A nanobody against the tube protein Hcp, substitution by substitution

A glutamate set in a glycine-rich loop is the most distinctive residue of this site on Hcp, the type VI secretion system tube protein of a Pyrinomonadaceae bacterium. Beside the loop lie serine-rich strands, several nonpolar side chains and the N-terminus.

Target sequence: MADAFLKIEGGPDGESTDGAHPSWMEILSFSWGVSQQTAGSVSSQGSLSASRADFQNFSFSKLMDKASSVLLQDCASGKHYGKATVQMHRAGETKELYQEYVFTDVMLTNYSIGGSEGGGIPVESATFAYGKVEWKYIPTKVAGGKGTGEVPGSWDLTKNAKS

Starting nanobody: QVQLQESGGGLVQAGGSLRLTCALSERILSNMRLGWFRQPPGKEREFVASLYVVPDRTHYTDSVKGRFTISRDNAENTLYLQMNSLKTEDTAVYYCAATIIDPFSPDTKFKYWGQGTQVTVSS

The predicted pose of the binder on its target:
Amino acid sequence: MADAFLKIEGGPDGESTDGAHPSWMEILSFSWGVSQQTAGSVSSQGSLSASRADFQNFSFSKLMDKASSVLLQDCASGKHYGKATVQMHRAGETKELYQEYVFTDVMLTNYSIGGSEGGGIPVESATFAYGKVEWKYIPTKVAGGKGTGEVPGSWDLTKNAKS
Amino acid sequence: QVQLQESGGGLVQAGGSLRLTCALSERILSNMRLGWFRQPPGKEREFVASLYVVPDRTHYTDSVKGRFTISRDNAENTLYLQMNSLKTEDTAVYYCAATIIDPFSPDTKFKYWGQGTQVTVSS
Repeated sequence: MADAFLKIEGGPDGESTDGAHPSWMEILSFSWGVSQQTAGSVSSQGSLSASRADFQNFSFSKLMDKASSVLLQDCASGKHYGKATVQMHRAGETKELYQEYVFTDVMLTNYSIGGSEGGGIPVESATFAYGKVEWKYIPTKVAGGKGTGEVPGSWDLTKNAKS
Repeated sequence: QVQLQESGGGLVQAGGSLRLTCALSERILSNMRLGWFRQPPGKEREFVASLYVVPDRTHYTDSVKGRFTISRDNAENTLYLQMNSLKTEDTAVYYCAATIIDPFSPDTKFKYWGQGTQVTVSS
């Protein structure tokens, strides 16, 4: 069972049979982050000035499934999607949701596929850019599966600001 | 740098069972692919079984389907190969292997290998 799932609104279905994620794409691995470039004024005695946040595109890998052909086509044509949602679950019996990303104004910027010795289903790697991202972390309670006190954040890349 | 060490090989009669163990020097990560290969006498190394840790997806070469089971124990950092209904053609040096699946590249080639353990199936 996958611990991370991706759904693209207006995009292709995957093959997940997970009860909470029917037809989502199952994700093997992903990479995402942000860095802050400092302003050109650098002083060994002064504080650094923020310039602009540099949010990475969201990169992920998955096994080939029925979404693959559509992702390839949509990447080649430069199709835009309204929203992409990534949900991550803790390992364990309850498989609690602990992290969610919601990306707005999404476009695939890379799609590649590869196989290797040992057979099995090929692996794909894909990347998408976005105009806005919202994230939230869901803490775990001792007695329950779901945490309380979700910790949200957001960024609108078109405004270089919290949204 | 993942180091792998196989154990559990030996001599077994046809129809018998054997469980191979592969100890990993590091934690089994969710983005790993793990596998077993074998090299029969006088032949090239061939694929036996593999496992994507997430979504816990397994694959077997046809000649071992239904007889061999690949599994793992994350708490013990250990990969297993349960071999049942062994045949003389299963005689080989068995290797465990691992790699890390990169979100930027679809390359799944096994990068880390053990030294191998001999399995001999007598008639």

Numbering runs sequentially along each chain and follows no antibody scheme. All structures and binding outcomes here are computed, and none is measured. Each round alters the parent, the best design so far.

Initially, the nanobody's framework residues Phe37 and Phe47 rest against target Glu117 and Gly118, and CDR1 hydrogen-bonds to the same loop. CDR2 reaches from there to the target's N-terminus, while CDR3 lies across the strands.

Round 1. Thr108Arg is predicted to be very harmful. The parent's threonine packs against target Val123 and hydrogen-bonds to target Ser116. A long, charged arginine may not fit so close to the surface, though the variant has no reliable pose to confirm this. The starting design remains the parent.

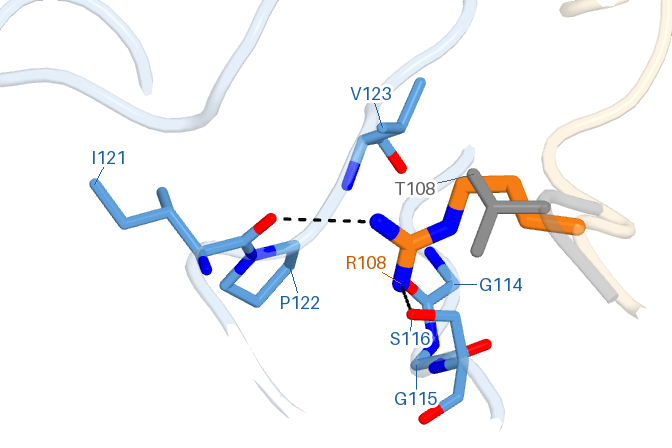
Thr108Arg near target Ser116 and Val123, with the old side chain gray, the new one orange and target residues blue. The close-ups each come from a single predicted structure, whose polar contacts are dashed; the description keeps to bonds found in a majority of the models.

Round 2. Tyr52Glu + Pro55Asn scores below the parent and is dropped. The tyrosine lies against target Leu63 and Val123, and the proline against target Ala2. The variant cannot be placed with confidence, but both substitutions put polar groups where there was nonpolar packing, and either could be responsible.

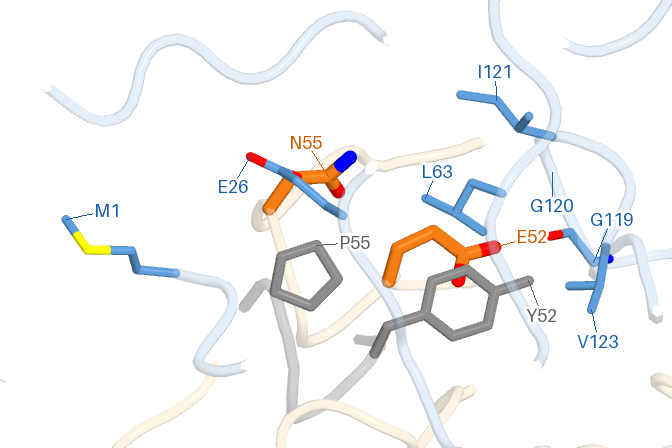
Tyr52Glu + Pro55Asn, with target Glu26, Leu63, Ile121 and Val123.

Round 3. With Tyr52Gln alone, computed binding goes down sharply, so the parent stays. Although the pose is uncertain, this isolates position 52. Glutamine could in principle replace the tyrosine's hydrogen bond to the backbone of target Ile121, which suggests that what it lacks is a ring to cover target Leu63 and Val123.

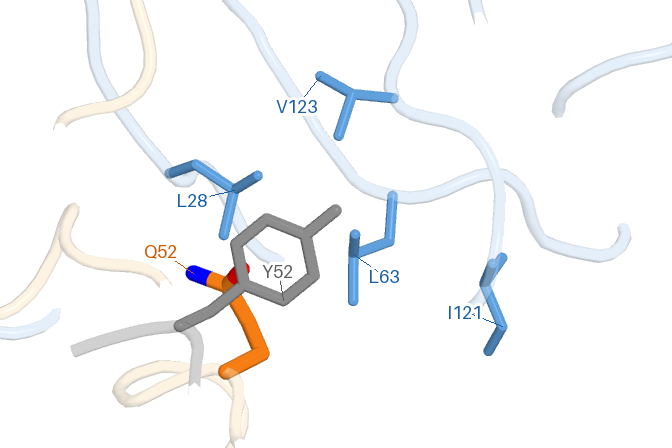
Tyr52Gln beside target Leu28, Leu63, Ile121 and Val123.

Round 4. Val54Asn + His59Tyr + Pro103Leu scores about level with the parent and is not kept. Asn54 trades packing on target Ala2 for a backbone hydrogen bond to target Leu28. Tyr59 still touches target Gly120 but loses the histidine's bond to it. Leu103 covers target Phe30 and Phe60 as proline does, while neighboring Ile101 loses its bond to target Ser29. Gains and losses may cancel.

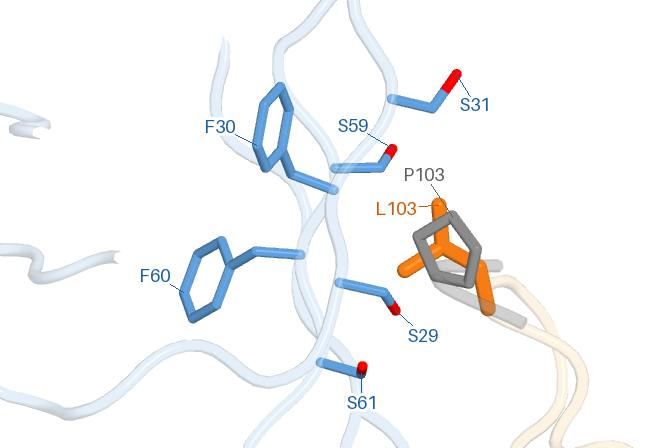
Pro103Leu among target Ser29, Phe30, Ser31 and Phe60.

Round 5. Pro103Leu + Pro106Ala + Phe110Ile underperforms badly in silico and is discarded, with no dependable pose. Leu103 was tolerated in round 4, so suspicion falls on its companions. Phe110 only grazes target Glu117, whereas Pro106 covers target Ser112 to Gly114, Val123 and Glu124, a surface that alanine may be too small to span.

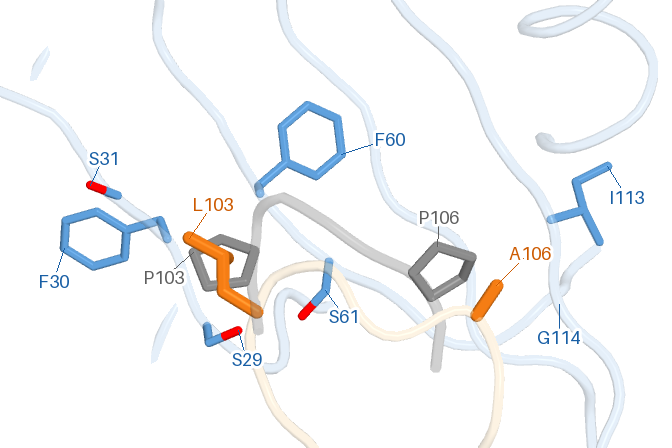
Pro103Leu + Pro106Ala, with target Phe30, Phe60, Ile113 and Gly114.

Round 6. Ser105Asn is predicted to be harmless but no help, and the parent is unchanged. Both side chains merely brush target Ser125, so exchanging one small polar group for another probably alters little.

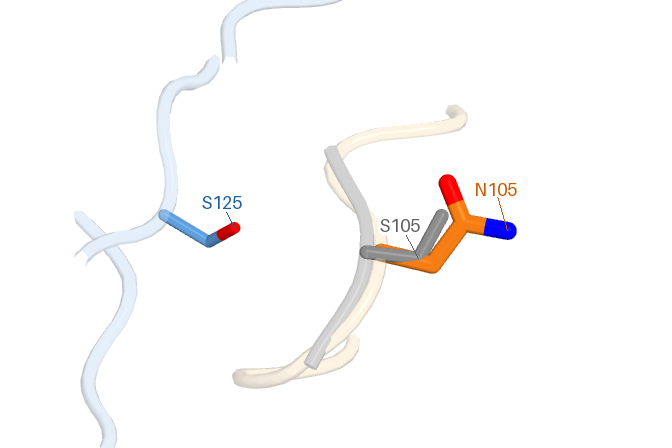
Ser105Asn next to target Ser125.

Round 7. For Asn31Gln + Arg33Leu + Pro106Gly, computed binding goes down, and the set is left behind. Asn31 has only slight contact with the target, but leucine cannot reproduce Arg33's hydrogen bonds to target Ser116 and Gly119. Glycine removes Pro106's packing surface and may loosen CDR3. With the pose unresolved, the loss cannot be apportioned.

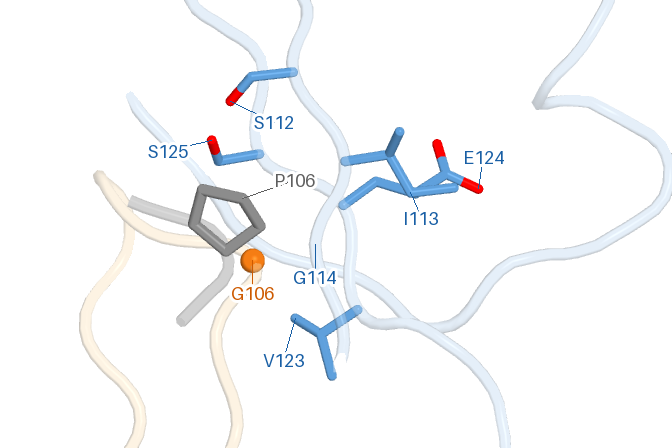
Pro106Gly over target Ser112, Ile113, Gly114 and Val123.

Round 8. Ser50Lys + Ile101Val + Asp102Ala scores far below the parent and is rejected. Ile101 bonds through its backbone to target Ser29, and the other two original residues scarcely meet the target. Lysine might crowd target Gly118, or CDR3 might change shape, but no trustworthy pose emerges and the contacts leave the cause open.

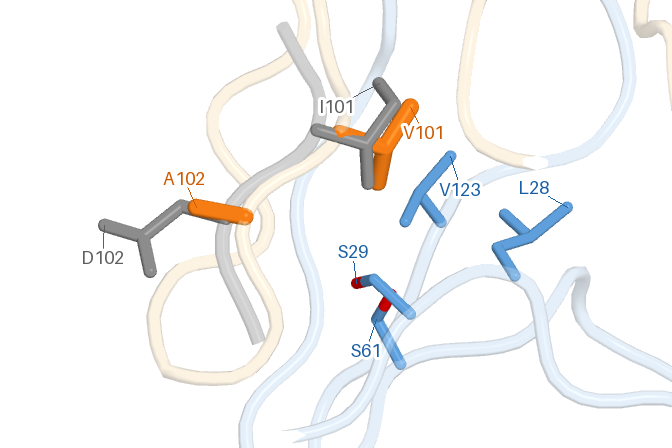
Ile101Val + Asp102Ala near target Leu28, Ser29 and Ser61.

Round 9. Val54Phe + Asp102Glu + Phe104Tyr outperforms the parent by a wide margin in silico and replaces it. Where valine touched target Ala2, Phe54 spreads over target Asp3, Phe5, Glu26 and Ile27. Tyr104 keeps the packing on target Ser31 and Ser59 and adds a hydrogen bond to that Ser31, while Glu102 stays peripheral. The nanobody's Ser30 also gains a bond to the backbone of target Ala2. The broader packing at 54 is a plausible contributor, though no substitution is isolated.

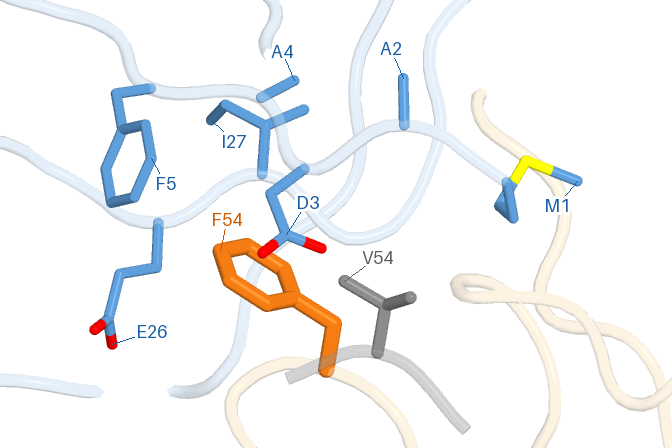
Val54Phe against target Asp3, Phe5, Glu26 and Ile27.

Round 10. Tyr52Phe + Tyr104Asn leaves computed binding essentially unchanged and is not adopted. Phe52 gives up hydrogen bonds to target Ser116 and Ile121 but retains packing on target Leu28, Leu63 and Val123, supporting the idea that the ring matters most. Asn104 loses contact with target Ser31 and Ser59, so Tyr104 seems dispensable in this combination.

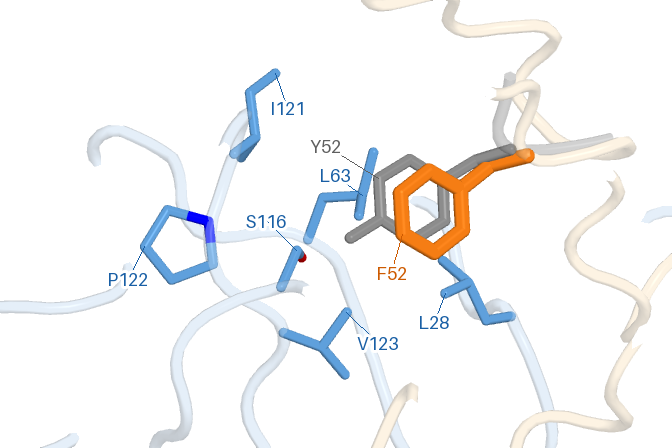
Tyr52Phe with target Leu28, Leu63, Ser116 and Val123.

Round 11. Glu102Asp is predicted to be helpful, and this return to the original residue makes the new parent. Either acid only skims target Ser29 and Ser61, so the effect is probably indirect. The nanobody gains hydrogen bonds from Ser30 to target Asp3 and from His59 to target Gly118, although Arg57's salt bridge to target Glu26 is among the losses. Round 9 therefore seems to have gained despite Glu102.

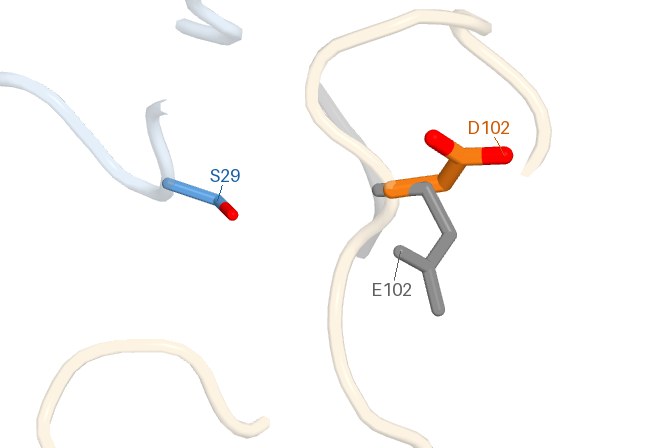
Glu102Asp beside target Ser29.

Round 12. Arg33Tyr + Phe54Val + Ile101Leu sends computed binding steeply down and is not carried forward. Tyr33 preserves the arginine's hydrogen bonds to target Ser116 and Glu117. Val54, however, gives up the ring's packing around target Phe5, and Leu101 loses both packing and the backbone bond at target Ser29. These two losses are the likelier causes.

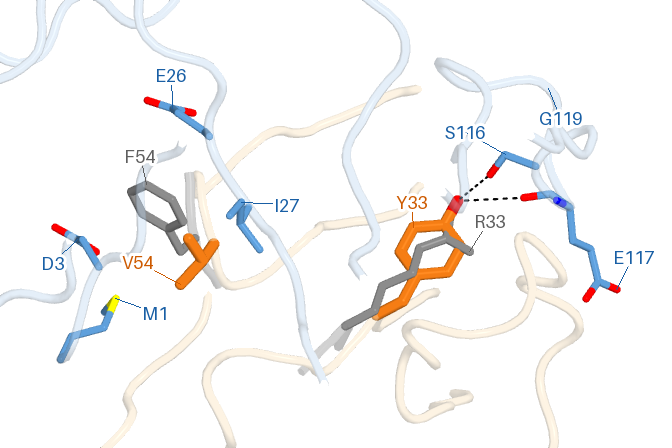
Phe54Val + Arg33Tyr, with target Asp3, Glu26, Ser116 and Glu117.

Round 13. Asn31Ile scores well below the parent, which is retained. Both residues pack on target Ser29, so the direct contact does not explain the large drop. The bonds from Ser30 to target Asp3 and from His59 to target Gly118 disappear while others form, hinting that a branched nonpolar residue here shifts the binding loops.

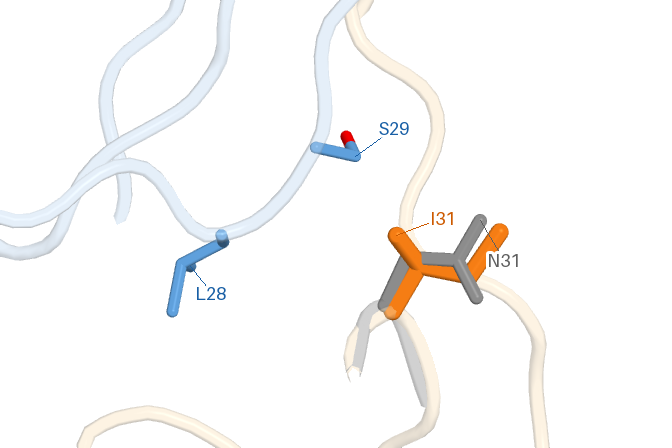
Asn31Ile by target Leu28 and Ser29.

Round 14. Phe54Ser + Pro103Asn + Pro106Thr is predicted to be strongly harmful and is set aside. Ser54 hydrogen-bonds to the backbone of target Met1 and Ala2, Asn103 adds bonds to target Ser29 and Ser59, and Thr106 keeps the proline's contacts. The new bonds apparently fail to make up for losing Phe54's packing and, perhaps, the stiffness of two prolines.

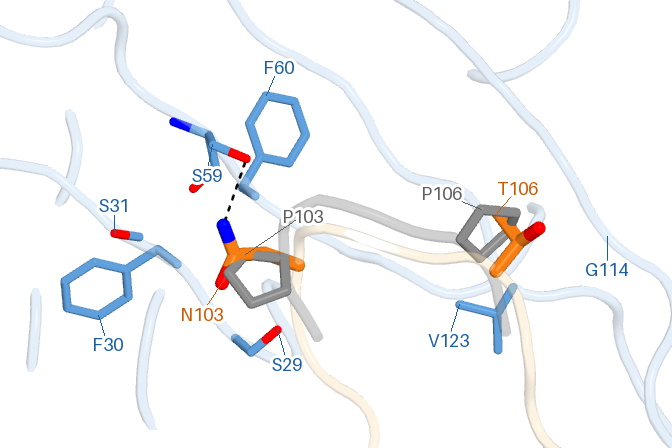
Pro103Asn + Pro106Thr, with target Ser29, Phe30, Ser59, Gly114 and Val123.

Round 15. Tyr52Lys + Ile101Trp + Tyr104Gln falls far short of the parent in silico and goes no further. Its pose is unreliable. Lysine puts a charge where a ring covered target Leu28, Leu63 and Val123, and tryptophan may be too bulky beside target Ser29. Glutamine is less suspect, given round 10's tolerance of a similar amide at 104.

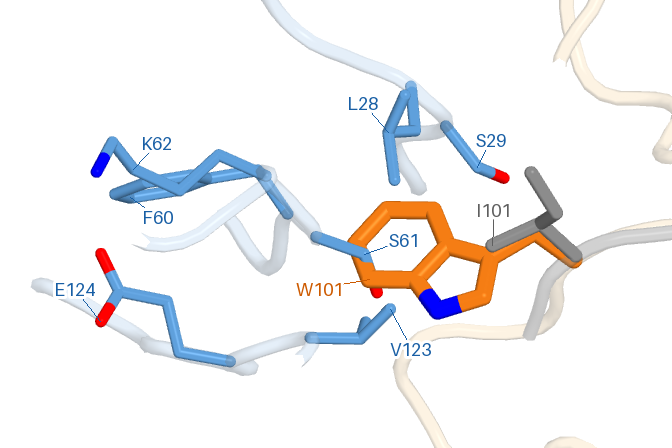
Ile101Trp near target Leu28, Ser29 and Phe60, with the variant laid onto the parent's pose.

Round 16. Under Phe54Tyr + Pro106Lys + Thr108Leu, computed binding goes down heavily, and the parent stands. Tyrosine adds a hydroxyl near target Phe5, lysine brings charge to the patch around target Ile113, and leucine adds bulk against target Val123. The last echoes round 1, but without a convincing pose none can be singled out.

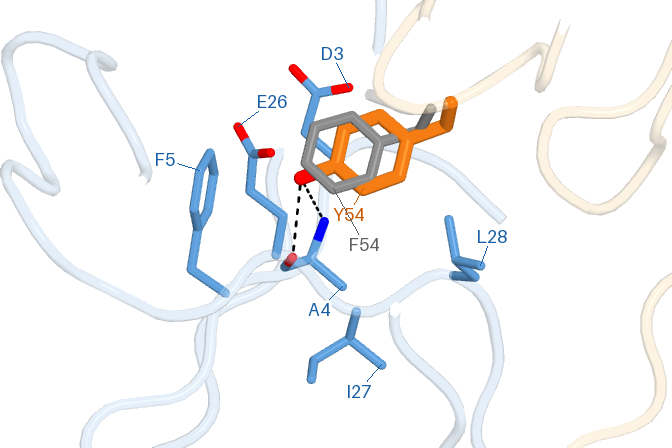
Phe54Tyr among target Asp3, Phe5, Glu26 and Ile27.

Round 17. Pro55Leu + Pro103Ser underperforms in silico and is passed over. Leu55 exchanges contact with target Leu63 for target Met1 and Ala2. Ser103 gains hydrogen bonds to target Ser29 and Ser59 but no longer packs on target Ser29 or Ser31. As in round 14, extra bonds at 103 accompany a loss, suggesting that nonpolar coverage suits this position better.

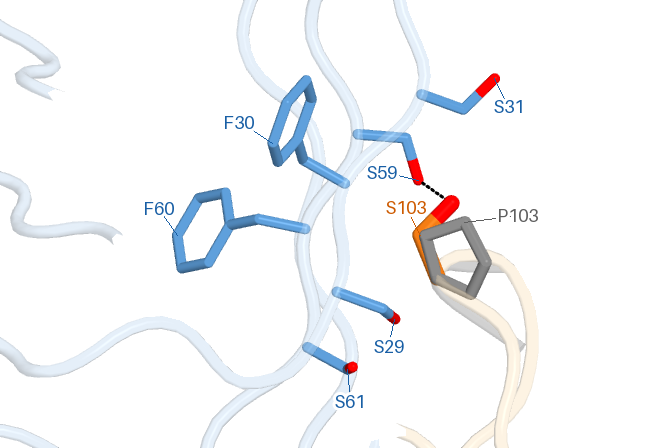
Pro103Ser with target Ser29, Phe30, Ser59 and Phe60.

Round 18. Asp56Tyr + Pro106Trp scores above the parent and takes its place. Position 56 makes no lasting target contact before or after. Trp106 keeps the packing on target Ser112 to Gly114 and Val123, releases target Glu124 and reaches target Gly115, while Arg57 regains its salt bridge to target Glu26. A flat ring plausibly suits the backbone that glycines leave exposed, though an indirect contribution from Tyr56 remains possible.

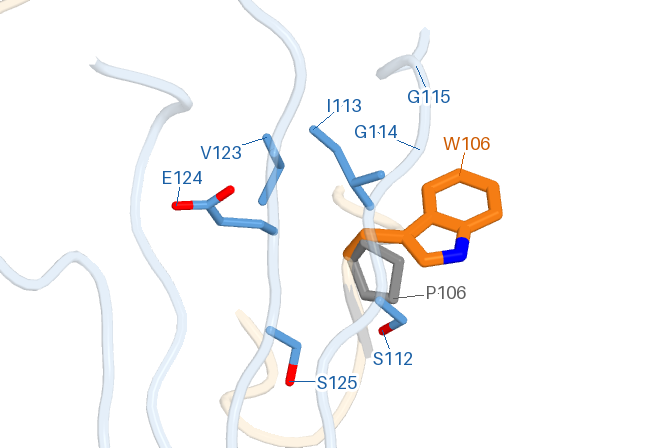
Pro106Trp across target Ser112, Ile113, Gly114, Gly115 and Val123.

The best design overall is that of round 18, carrying Val54Phe + Asp56Tyr + Phe104Tyr + Pro106Trp. It is predicted to bind far better than the starting nanobody, and its interface is modelled with confidence.

Final nanobody: QVQLQESGGGLVQAGGSLRLTCALSERILSNMRLGWFRQPPGKEREFVASLYVFPYRTHYTDSVKGRFTISRDNAENTLYLQMNSLKTEDTAVYYCAATIIDPYSWDTKFKYWGQGTQVTVSS

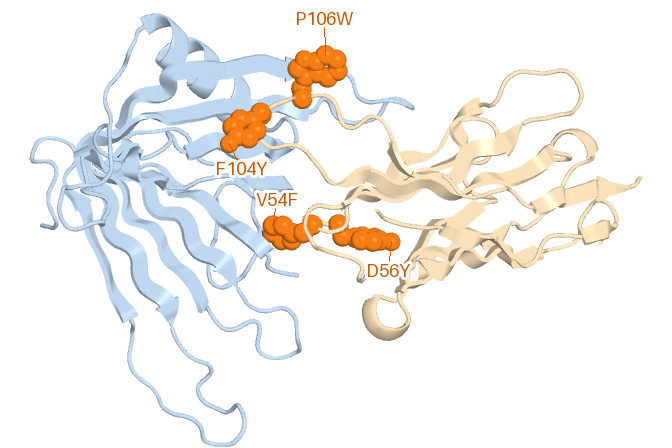
The whole final complex, with the target pale blue, the nanobody pale orange and side chains that differ from the start as orange spheres.

For this target, the predictions favor broad packing by rings. The nanobody is best served by tyrosine or phenylalanine at 52, over target Leu28 and Leu63, and by phenylalanine at 54, against target Asp3, Phe5 and Glu26. At 103 they favor proline, or possibly leucine, over target Phe30 and Phe60, and at 106 tryptophan along target Ser112 to Gly115. The evidence for 54, 103 and 106 comes from combined substitutions.

Around this core, the modelled interface has Arg33 and His59 bonding to the backbone of the target's glycine-rich loop, Ile101 pairing with target Ser29, and a compact Thr108 on target Val123. Single substitutions favor aspartate over glutamate at 102 and asparagine over isoleucine at 31, despite their modest contacts. Positions 104 and 105 appear more forgiving.

The predictions argue against a flexible polar or charged side chain at 52, a large one at 108, and small or charged ones at 106. They also discourage giving up packing at 54 or 103 for extra hydrogen bonds.